Minibinder design review: the E32–E33, E61–G65 and A69–G79 surface of a PIN-domain protein

The target is a nucleic acid-binding protein containing a PIN domain, from Dehalogenimonas formicexedens; the chain modelled may be one domain of it.

Target sequence: MVLDTDLLSSFAWVNRADILCAMFSKNMVVPEEVLVELQRIQHIFEKIQKCVSDGHMGTVEFITGSPEATEYFLLVDSGIYGSGEAACMAYLKHHPGTMGSNNLADVFNYCQQNTRRLITTCDILLEACRISFITRATANSIWEGMIRKRRRLPSSTFDGYLALKGIVL

The binder is a 73-residue minibinder.

Starting binder sequence: MRRRRTRRERRRSRPATIRLLELAQAPEIDLEEIVRQARKVSLSALRNFIRYFGKRNKRVAEAGRAVLEELER

Co-folded model of the target and the binder:
């Protein structure tokens, strides 16, 4: 999985990056450009950097002259994407994997054109409940915390999201 | 306003971005041409260019920084 800045920060803001590490340990890749964006808020960056240093997340730096680097620069130059989104998409154009992002309006067409799956913060919380890593009550608490940290979610509560999607746990 | 000029600048900046990447990897570094192309790319692309290629060449970093400062005035 390749995780963008907004998705990583959403879990970091509520001190629940452990969910990502528990579910996807050693199967996560974070581009250096995402780490650079996270550094805007030091305590958020430190929580993600701990996941990297603990070995749960890998990092990638694009090689100068590589097709990934060229694609990254062209995506950044377009002015449509943030650096973190552009890095994730450039990586996934040339490597198999799933994009973790909440900004579907910007990234959906690119992932579809390149036959890549997208997952959101909501998908991750739902799956964490399904595998019993967290309870439904805990998912609602995390969701509320994310809303209070001004993370954009499709419902005011996790229960509301389940109702919206017709999901029975 | 600047977003509208950005669209026109994007059309000019894609070839400039490609040339900038080529120039940075050339056997001989042509700083004058790098500066000319750097003025044509987006600020985000220029910042990333400096980060990627400035480690390898201090003069490229200095030239890129000078262009960035000029454009941000």
């Amino acid at each position: 999985m390749v995780l963008d800045t907004d998705l990583l920060s959403s879990f970091a803001w509520v001190n629940r990056a452990d969910i990502l590490c528990a579910m996807f340990s050693k199967n996560m890749v974070v581009p250096e450009e995402v780490l650079v964006e996270l550094q805007r808020i030091q305590h958020i960056f430190e929580k993600i950097q701990k996941c990297v240093s603990d070995g749960h997340m890998g990092t990638v730096e694009f090689i100068t002259g590589s097709p990934e680097a060229t694609e990254y620069f062209l995506l950044v130059d377009s002015g449509i994407y943030g650096s973190g989104e552009a890095a994730c998409m450039a990586y996934l154009k040339h490597h198999p994997g799933t994009m973790g992002s909440n900004n579907l309006a910007d990234v959906f067409n690119y992932c579809q054109q390149n036959t890549r799956r997208l997952i959101t913060t909501c998908d991750i919380l739902l799956e964490a409940c399904r595998i019993s890593f967290i309870t439904r009550a805990t998912a609602n608490s995390i969701w509320e915390g994310m809303i209070r940290k001004r993370r954009r979610l499709p419902s005011s509560t996790f229960d509301g999201y389940l109702a919206l999607k017709g999901i029975v746990l | 306003m600047r977003r509208r000029r950005t669209r026109r600048e994007r059309r000019r900046s894609r070839p400039a971005t490609i040339r900038l990447l080529e120039l940075a990897q050339a056997p001989e570094i042509d700083l004058e041409e790098i500066v000319r192309q750097a003025r044509k790319v987006s600020l985000s692309a220029l910042r990333n260019f400096i980060r990627y290629f400035g480690k390898r060449n201090k003069r490229v970093a200095e030239a890129g920084r000078a262009v960035l400062e000029e454009l941000e005035r």

Every structure here was computed, and every verdict on binding is a prediction drawn from a modelled interface; nothing was measured.

The target site combines acid with grease. Its helices supply E32, E33 and V36, then a stretch from A69 to S78 that includes Y72, F73, L74, V76 and D77. Its loops supply E61, F62, I63, T64, G65 and G79. The starting binder met this surface with helix 1, helix 3 and a loop residue, S42. From helix 1, L21 lay against T70 and F73, while S13 and T17 hydrogen-bonded to D77. From helix 3, R51 and K55 formed salt bridges with E33 and E61, N48 and Y52 combined hydrogen bonds with packing, and F53 rested on T64. S42 hydrogen-bonded to D77 as well. This design was the first incumbent, and each trial below altered the incumbent of its moment.

Trial 1. Three swaps were made together: L21→S, F53→N and K55→L. In the incumbent, the binder's L21 packed against the target's T70 and F73, F53 lay on T64, and K55 paired with E61. Applied to this binder, the set was predicted to be strongly detrimental to binding the target, and the incumbent stayed. The model gave no trustworthy placement for the variant, so no new contacts can be read. All three swaps removed something useful, either greasy surface or a positive charge facing an acid, which probably contributed, but their shares cannot be separated.

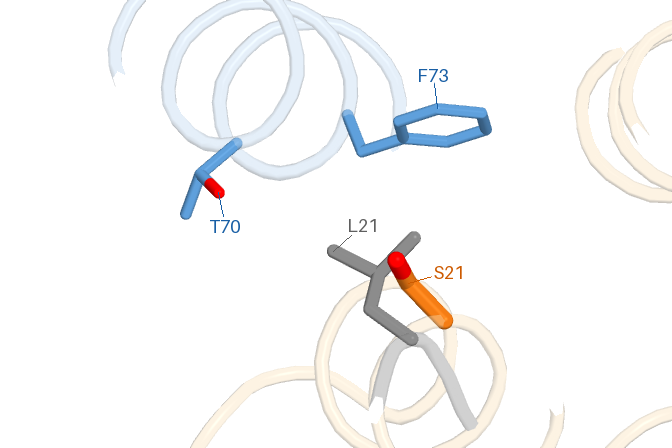
L21→S on the binder, with the variant laid onto the earlier design's pose: old side chain gray, new one orange, target residues T70 and F73 blue. Only one of the repeated predictions is pictured each time, with dashes for its possible hydrogen bonds; a bond that most other predictions lack is treated as absent in the text.

Trial 2. The swaps were R14→M, Q25→E and F53→I. R14 made only marginal contact with the target's L74 and D77, whereas Q25 and F53 both packed on T64. Introducing the three into the binder was predicted to decrease its affinity for the target, so the incumbent was kept. Again the modelled pose was too uncertain to interpret. One plausible factor is Q25→E, which added a negative charge to a binder facing an acid-rich site, though the trial does not isolate it.

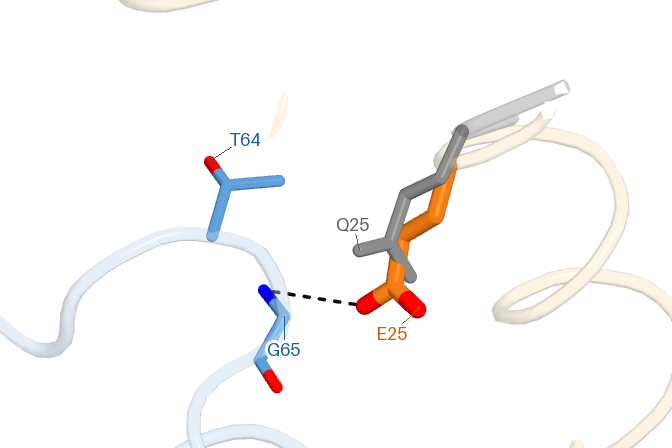
Q25→E on the binder, with target residues T64 and G65.

Trial 3. A single swap, A24→V, was made on helix 1, at a position with no steady contact to the target. The entry for A24→V listed its predicted effect on binding as unfavorable, and the incumbent held. No reliable pose came with it, and the earlier contacts offer no explanation. Valine is bulkier than alanine and less at home in a helix, so the cost may have fallen on the binder itself.

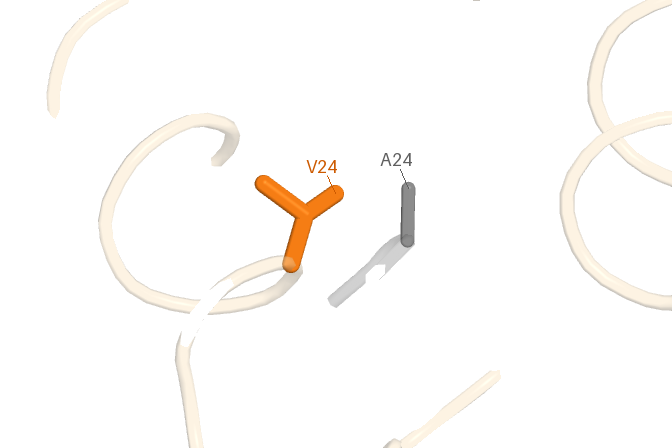
A24→V on the binder, where no target residue is close enough to be drawn.

Trial 4. Three helix 3 swaps came together: N48→M, R51→G and F53→L. N48 hydrogen-bonded to the target's Y72 and packed on Y72 and F73; R51 formed a salt bridge with E33; F53 packed on T64. Applied to this binder, the combination was predicted to be detrimental to binding the target, leaving the incumbent in place. The variant's placement was not dependable enough to show replacement contacts. Glycine has no side chain to offer the target and tends to loosen a helix, so R51→G may have hurt, but the other two swaps could equally have mattered.

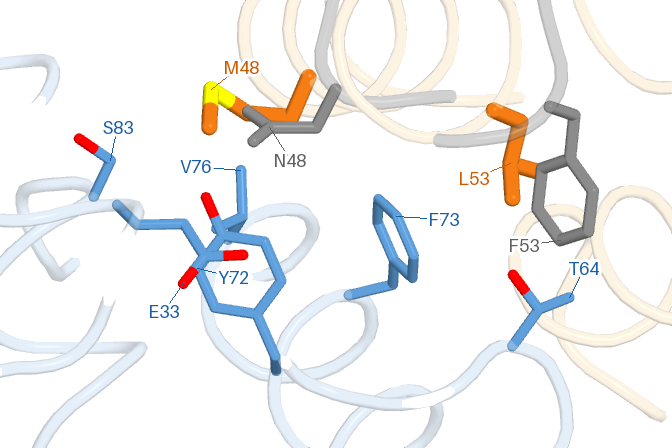
N48→M and F53→L on the binder, with target residues E33, T64, Y72, F73, V76 and S83.

Trial 5. R51→Q was tried alone, replacing the arginine that paired with the target's E33. Introducing R51→Q into the binder was predicted to increase its affinity for the target by a large margin, and the variant became the new incumbent. Q51 packed on V36 instead of pairing with E33. Nearby, Y52 exchanged its hydrogen bond to E33 for one to the backbone of F62, F49 came to rest on F73, and N48 shifted its packing from F73 to V76. T17 lost its hydrogen bond to D77. A likely reason is that a neutral side chain sits more comfortably beside V36 than a charged one, enough to outweigh the lost salt bridge.

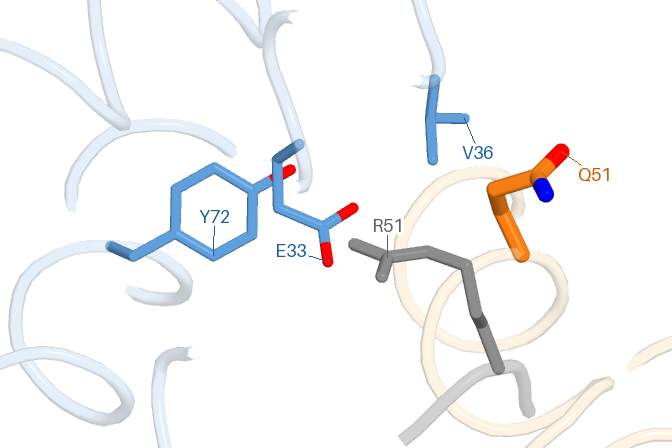
R51→Q on the binder, with target residues E33, V36 and Y72.

Trial 6. With Q51 now in the incumbent, S44→D was tried at a helix 3 position that only grazed the target's V76. The entry for S44→D listed its predicted effect on binding as strongly unfavorable, and the incumbent was retained. D44 touched V76 as lightly as S44 had. Elsewhere, R5 gained packing on G79, but R56 lost its salt bridge with E32. That lost charge pairing is the clearest clue to the result, since the contact at position 44 itself hardly changed.

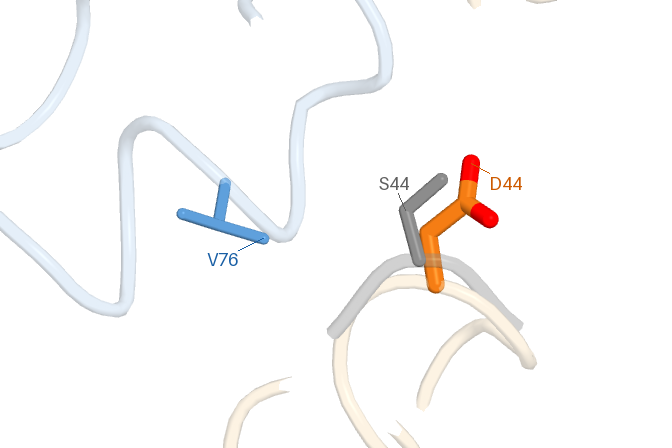
S44→D on the binder, with target residue V76.

Trial 7. Y52→F removed one hydroxyl group. Y52 had hydrogen-bonded to T64 and to the backbone of F62 and T64, while packing on T64 and F73. Applied to this binder, Y52→F was predicted to be detrimental to binding the target, so Y52 stayed. F52 still packed well, on E33, F62 and F73, and R56 gained a hydrogen bond to the backbone of F62. Packing alone apparently did not repay the hydrogen bonds lost with the hydroxyl.

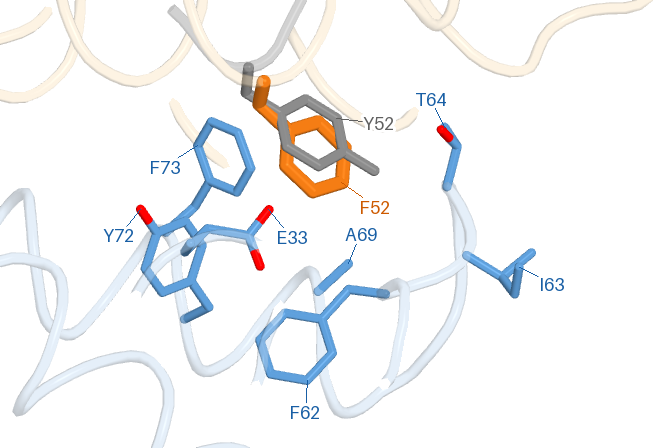
Y52→F on the binder, with target residues E33, F62, I63, T64, A69, Y72 and F73.

Trial 8. R56→Y replaced an arginine that formed salt bridges with two target acids, E32 and E61. Introducing R56→Y into the binder was predicted to decrease its affinity for the target sharply, and the incumbent went forward unchanged. The new pose could not be relied on. Tyrosine is aromatic but uncharged, so it could not replace either salt bridge, which is the probable reason.

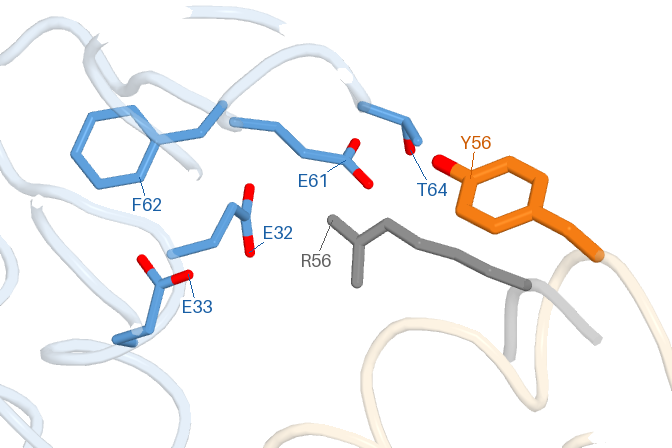
R56→Y on the binder, with target residues E32, E33, E61, F62 and T64.

Trial 9. The swaps were I18→Y, F49→L and F53→M. I18 brushed the target's L74, F49 packed on F73, and F53 packed on T64. The entry for this trio listed its predicted effect on binding as strongly unfavorable, and the incumbent remained. No credible arrangement of the new side chains emerged. Two aromatic rings were lost from helix 3 while a larger one was added to helix 1; any of these changes might be responsible.

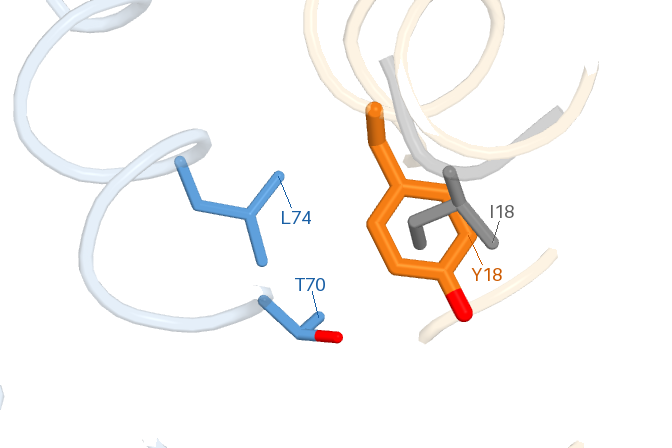
I18→Y on the binder, with the variant laid onto the earlier design's pose and target residues T70 and L74.

Trial 10. S44→Q returned to the position beside V76, this time with a longer, neutral side chain. Applied to this binder, S44→Q was predicted to be strongly detrimental to binding the target, and S44 was kept. Yet Q44 did find contacts, packing on V76 and hydrogen-bonding to the backbone of Y81. T17, I18 and Q25 also gained contacts, with D77, L74 and the backbone of G65. Against that, F49 left F73, and both K55 and R56 lost their salt bridges with E32. As with S44→D, weakened pairing to E32 is the likeliest reason.

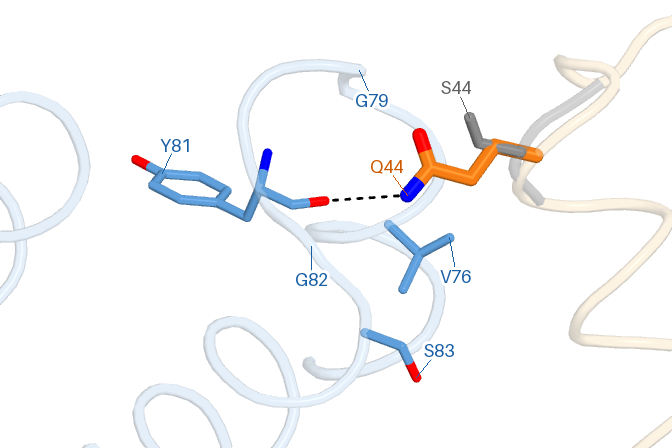
S44→Q on the binder, with target residues V76, G79, Y81, G82 and S83.

Trial 11. Y52→M replaced the tyrosine that hydrogen-bonded around F62 and T64 and packed on T64 and F73. Introducing Y52→M into the binder was predicted to decrease its affinity for the target by a large margin, so the incumbent survived. The model offered no firm pose. Methionine is greasy but has neither a ring nor a hydroxyl, a probable handicap here.

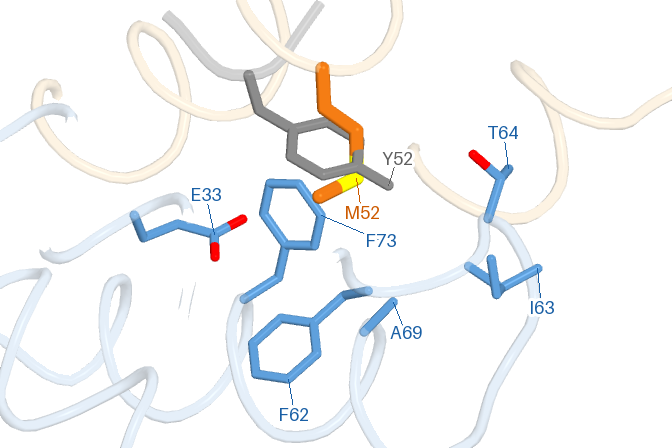
Y52→M on the binder, with target residues E33, F62, I63, T64, A69 and F73.

Trial 12. L21→P was placed within helix 1, where L21 packed on the target's T70 and F73. The entry for L21→P listed its predicted effect on binding as strongly unfavorable, and L21 was retained. The variant's position was left unresolved. Proline commonly disrupts helices, so the swap probably disturbed the helix as well as removing leucine's packing.

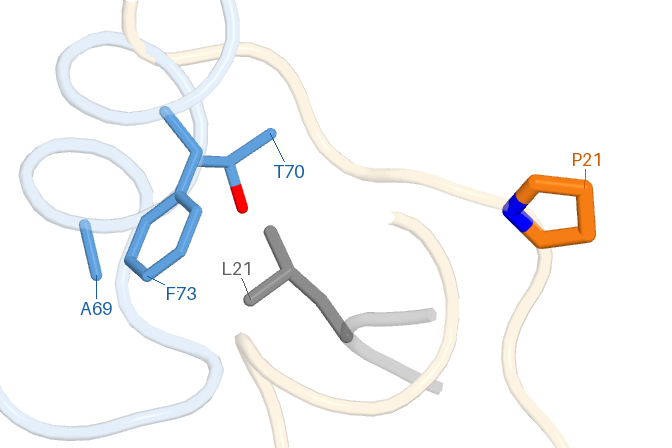
L21→P on the binder, with the variant laid onto the earlier design's pose and target residues A69, T70 and F73.

Trial 13. T17→I was tried where T17 packed on the target's F73 and L74. Applied to this binder, T17→I was predicted to be beneficial for binding the target, and it joined Q51 in a new incumbent. I17 kept both contacts and added packing on D77. R5 now packed on D77 and formed a backbone-to-backbone hydrogen bond with S78, while S42 also packed on D77. Isoleucine's larger greasy surface probably suits F73 and L74 better than threonine's.

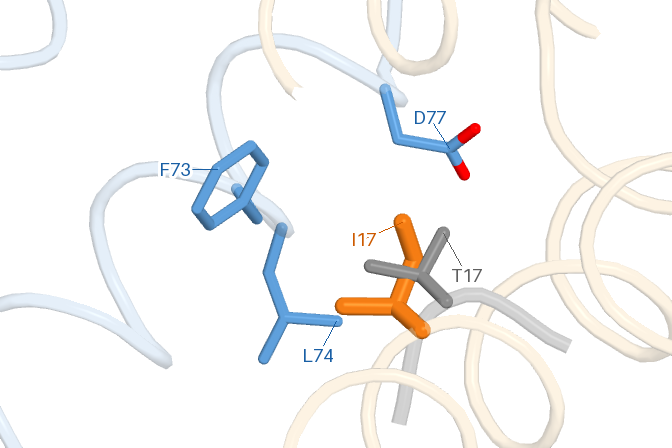
T17→I on the binder, with target residues F73, L74 and D77.

Trial 14. Y52→M was repeated, now beside I17. Y52 still had its hydrogen bonds to T64 and to the backbone of F62 and T64, plus packing on T64 and F73. Introducing Y52→M into the binder was again predicted to decrease its affinity for the target greatly, and the incumbent was left alone. This time the contacts were legible: M52 packed on F73 only. F53 gained F73, but N48 lost V76 and R56 lost its packing on E61. The missing hydrogen bonds probably explain much of the drop.

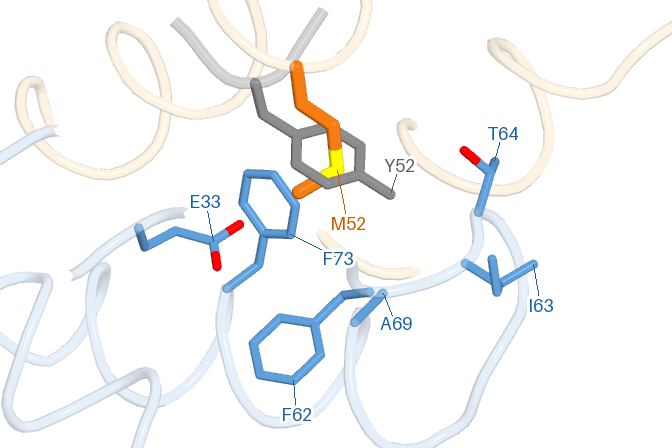
Y52→M on the binder carrying I17, with target residues E33, F62, I63, T64, A69 and F73.

Trial 15. Three swaps were combined near the start of the chain: R4→L, S13→N and R14→G. R4 packed on the target's I80 and paired with D106, S13 hydrogen-bonded to D77, and R14 packed on L74. The entry for the set listed its predicted effect on binding as unfavorable, and the incumbent stood. L4 had no steady contact, while N13 and G14 barely reached the target. R2 also lost its contacts with Y81, and R5 its packing on D77. The loss of R4's charge is one likely contributor among several.

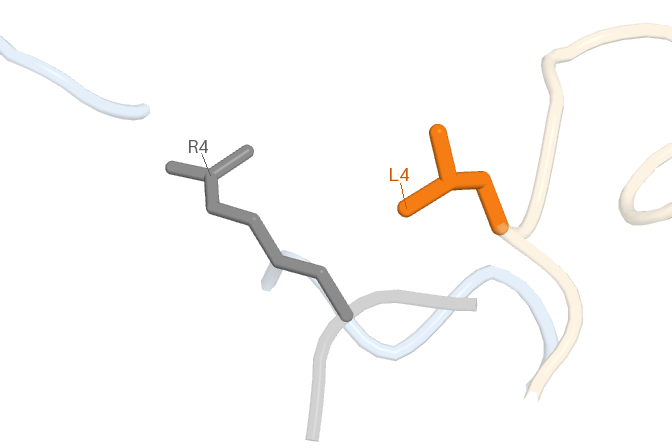
R4→L on the binder, with the old binder laid onto the new pose and no target residue close enough to be drawn.

Trial 16. The swaps were P15→R, S44→D and N48→A. P15 had no steady contact, S44 grazed V76, and N48 hydrogen-bonded to Y72 while packing on Y72 and V76. Applied to this binder, the combination was predicted to be beneficial for binding the target, and it became the incumbent. R15 still touched nothing steadily, and D44 only skimmed V76 and G79. A48 lost the hydrogen bond but packed on Y72, F73 and V76. R5 gained a hydrogen bond to the backbone of D77, while R2 lost Y81 and R4 lost I80. Small, greasy alanine may fit this patch well, but no swap was tested alone on this incumbent.

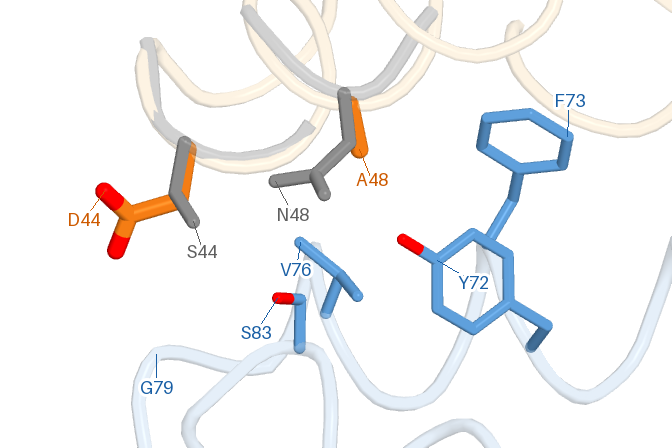
N48→A and S44→D on the binder, with target residues Y72, F73, V76, G79 and S83.

The design from trial 16 was the best overall, predicted to bind far better than the start. It carries P15→R, T17→I, S44→D, N48→A and R51→Q.

Final binder sequence: MRRRRTRRERRRSRRAIIRLLELAQAPEIDLEEIVRQARKVSLDALRAFIQYFGKRNKRVAEAGRAVLEELER

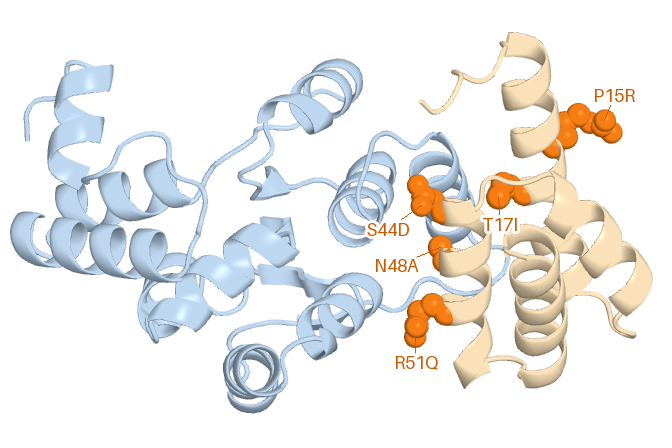
The whole final complex, with the target pale blue, the binder pale orange, and the side chains that differ from the start shown as orange spheres.

What this target wants from a binder, as far as the predictions go, is a greasy centre with polar and charged contacts around it. At position 52 they favor tyrosine, whose ring packs on F73 and T64 while its hydroxyl can hydrogen-bond near F62 and T64; phenylalanine was predicted to be worse and methionine much worse, twice. Position 56 calls for arginine, facing E32 and E61, and K55 adds a second positive charge near E32. On helix 1, the predictions favor leucine at 21 and isoleucine at 17, against T70, F73 and L74; proline at 21 is to be avoided. Position 51 favors neutral glutamine beside V36 over arginine, despite E33 nearby.

D77 is best met by several polar partners: S13, S42 and R5 all reach it in the final model, although S42 was never varied and S13 only within a group. Other lessons are looser. F53 was replaced only in groups that fared worse, so keeping it is prudent rather than proven. Alanine at 48 arrived in a favorable group, methionine in an unfavorable one. Position 44 depends on context: aspartate was predicted to be harmful alone, yet it belongs to the best design, where the salt bridges to E32 are intact. Preserving those bridges looks like the safer guide when altering that part of helix 3.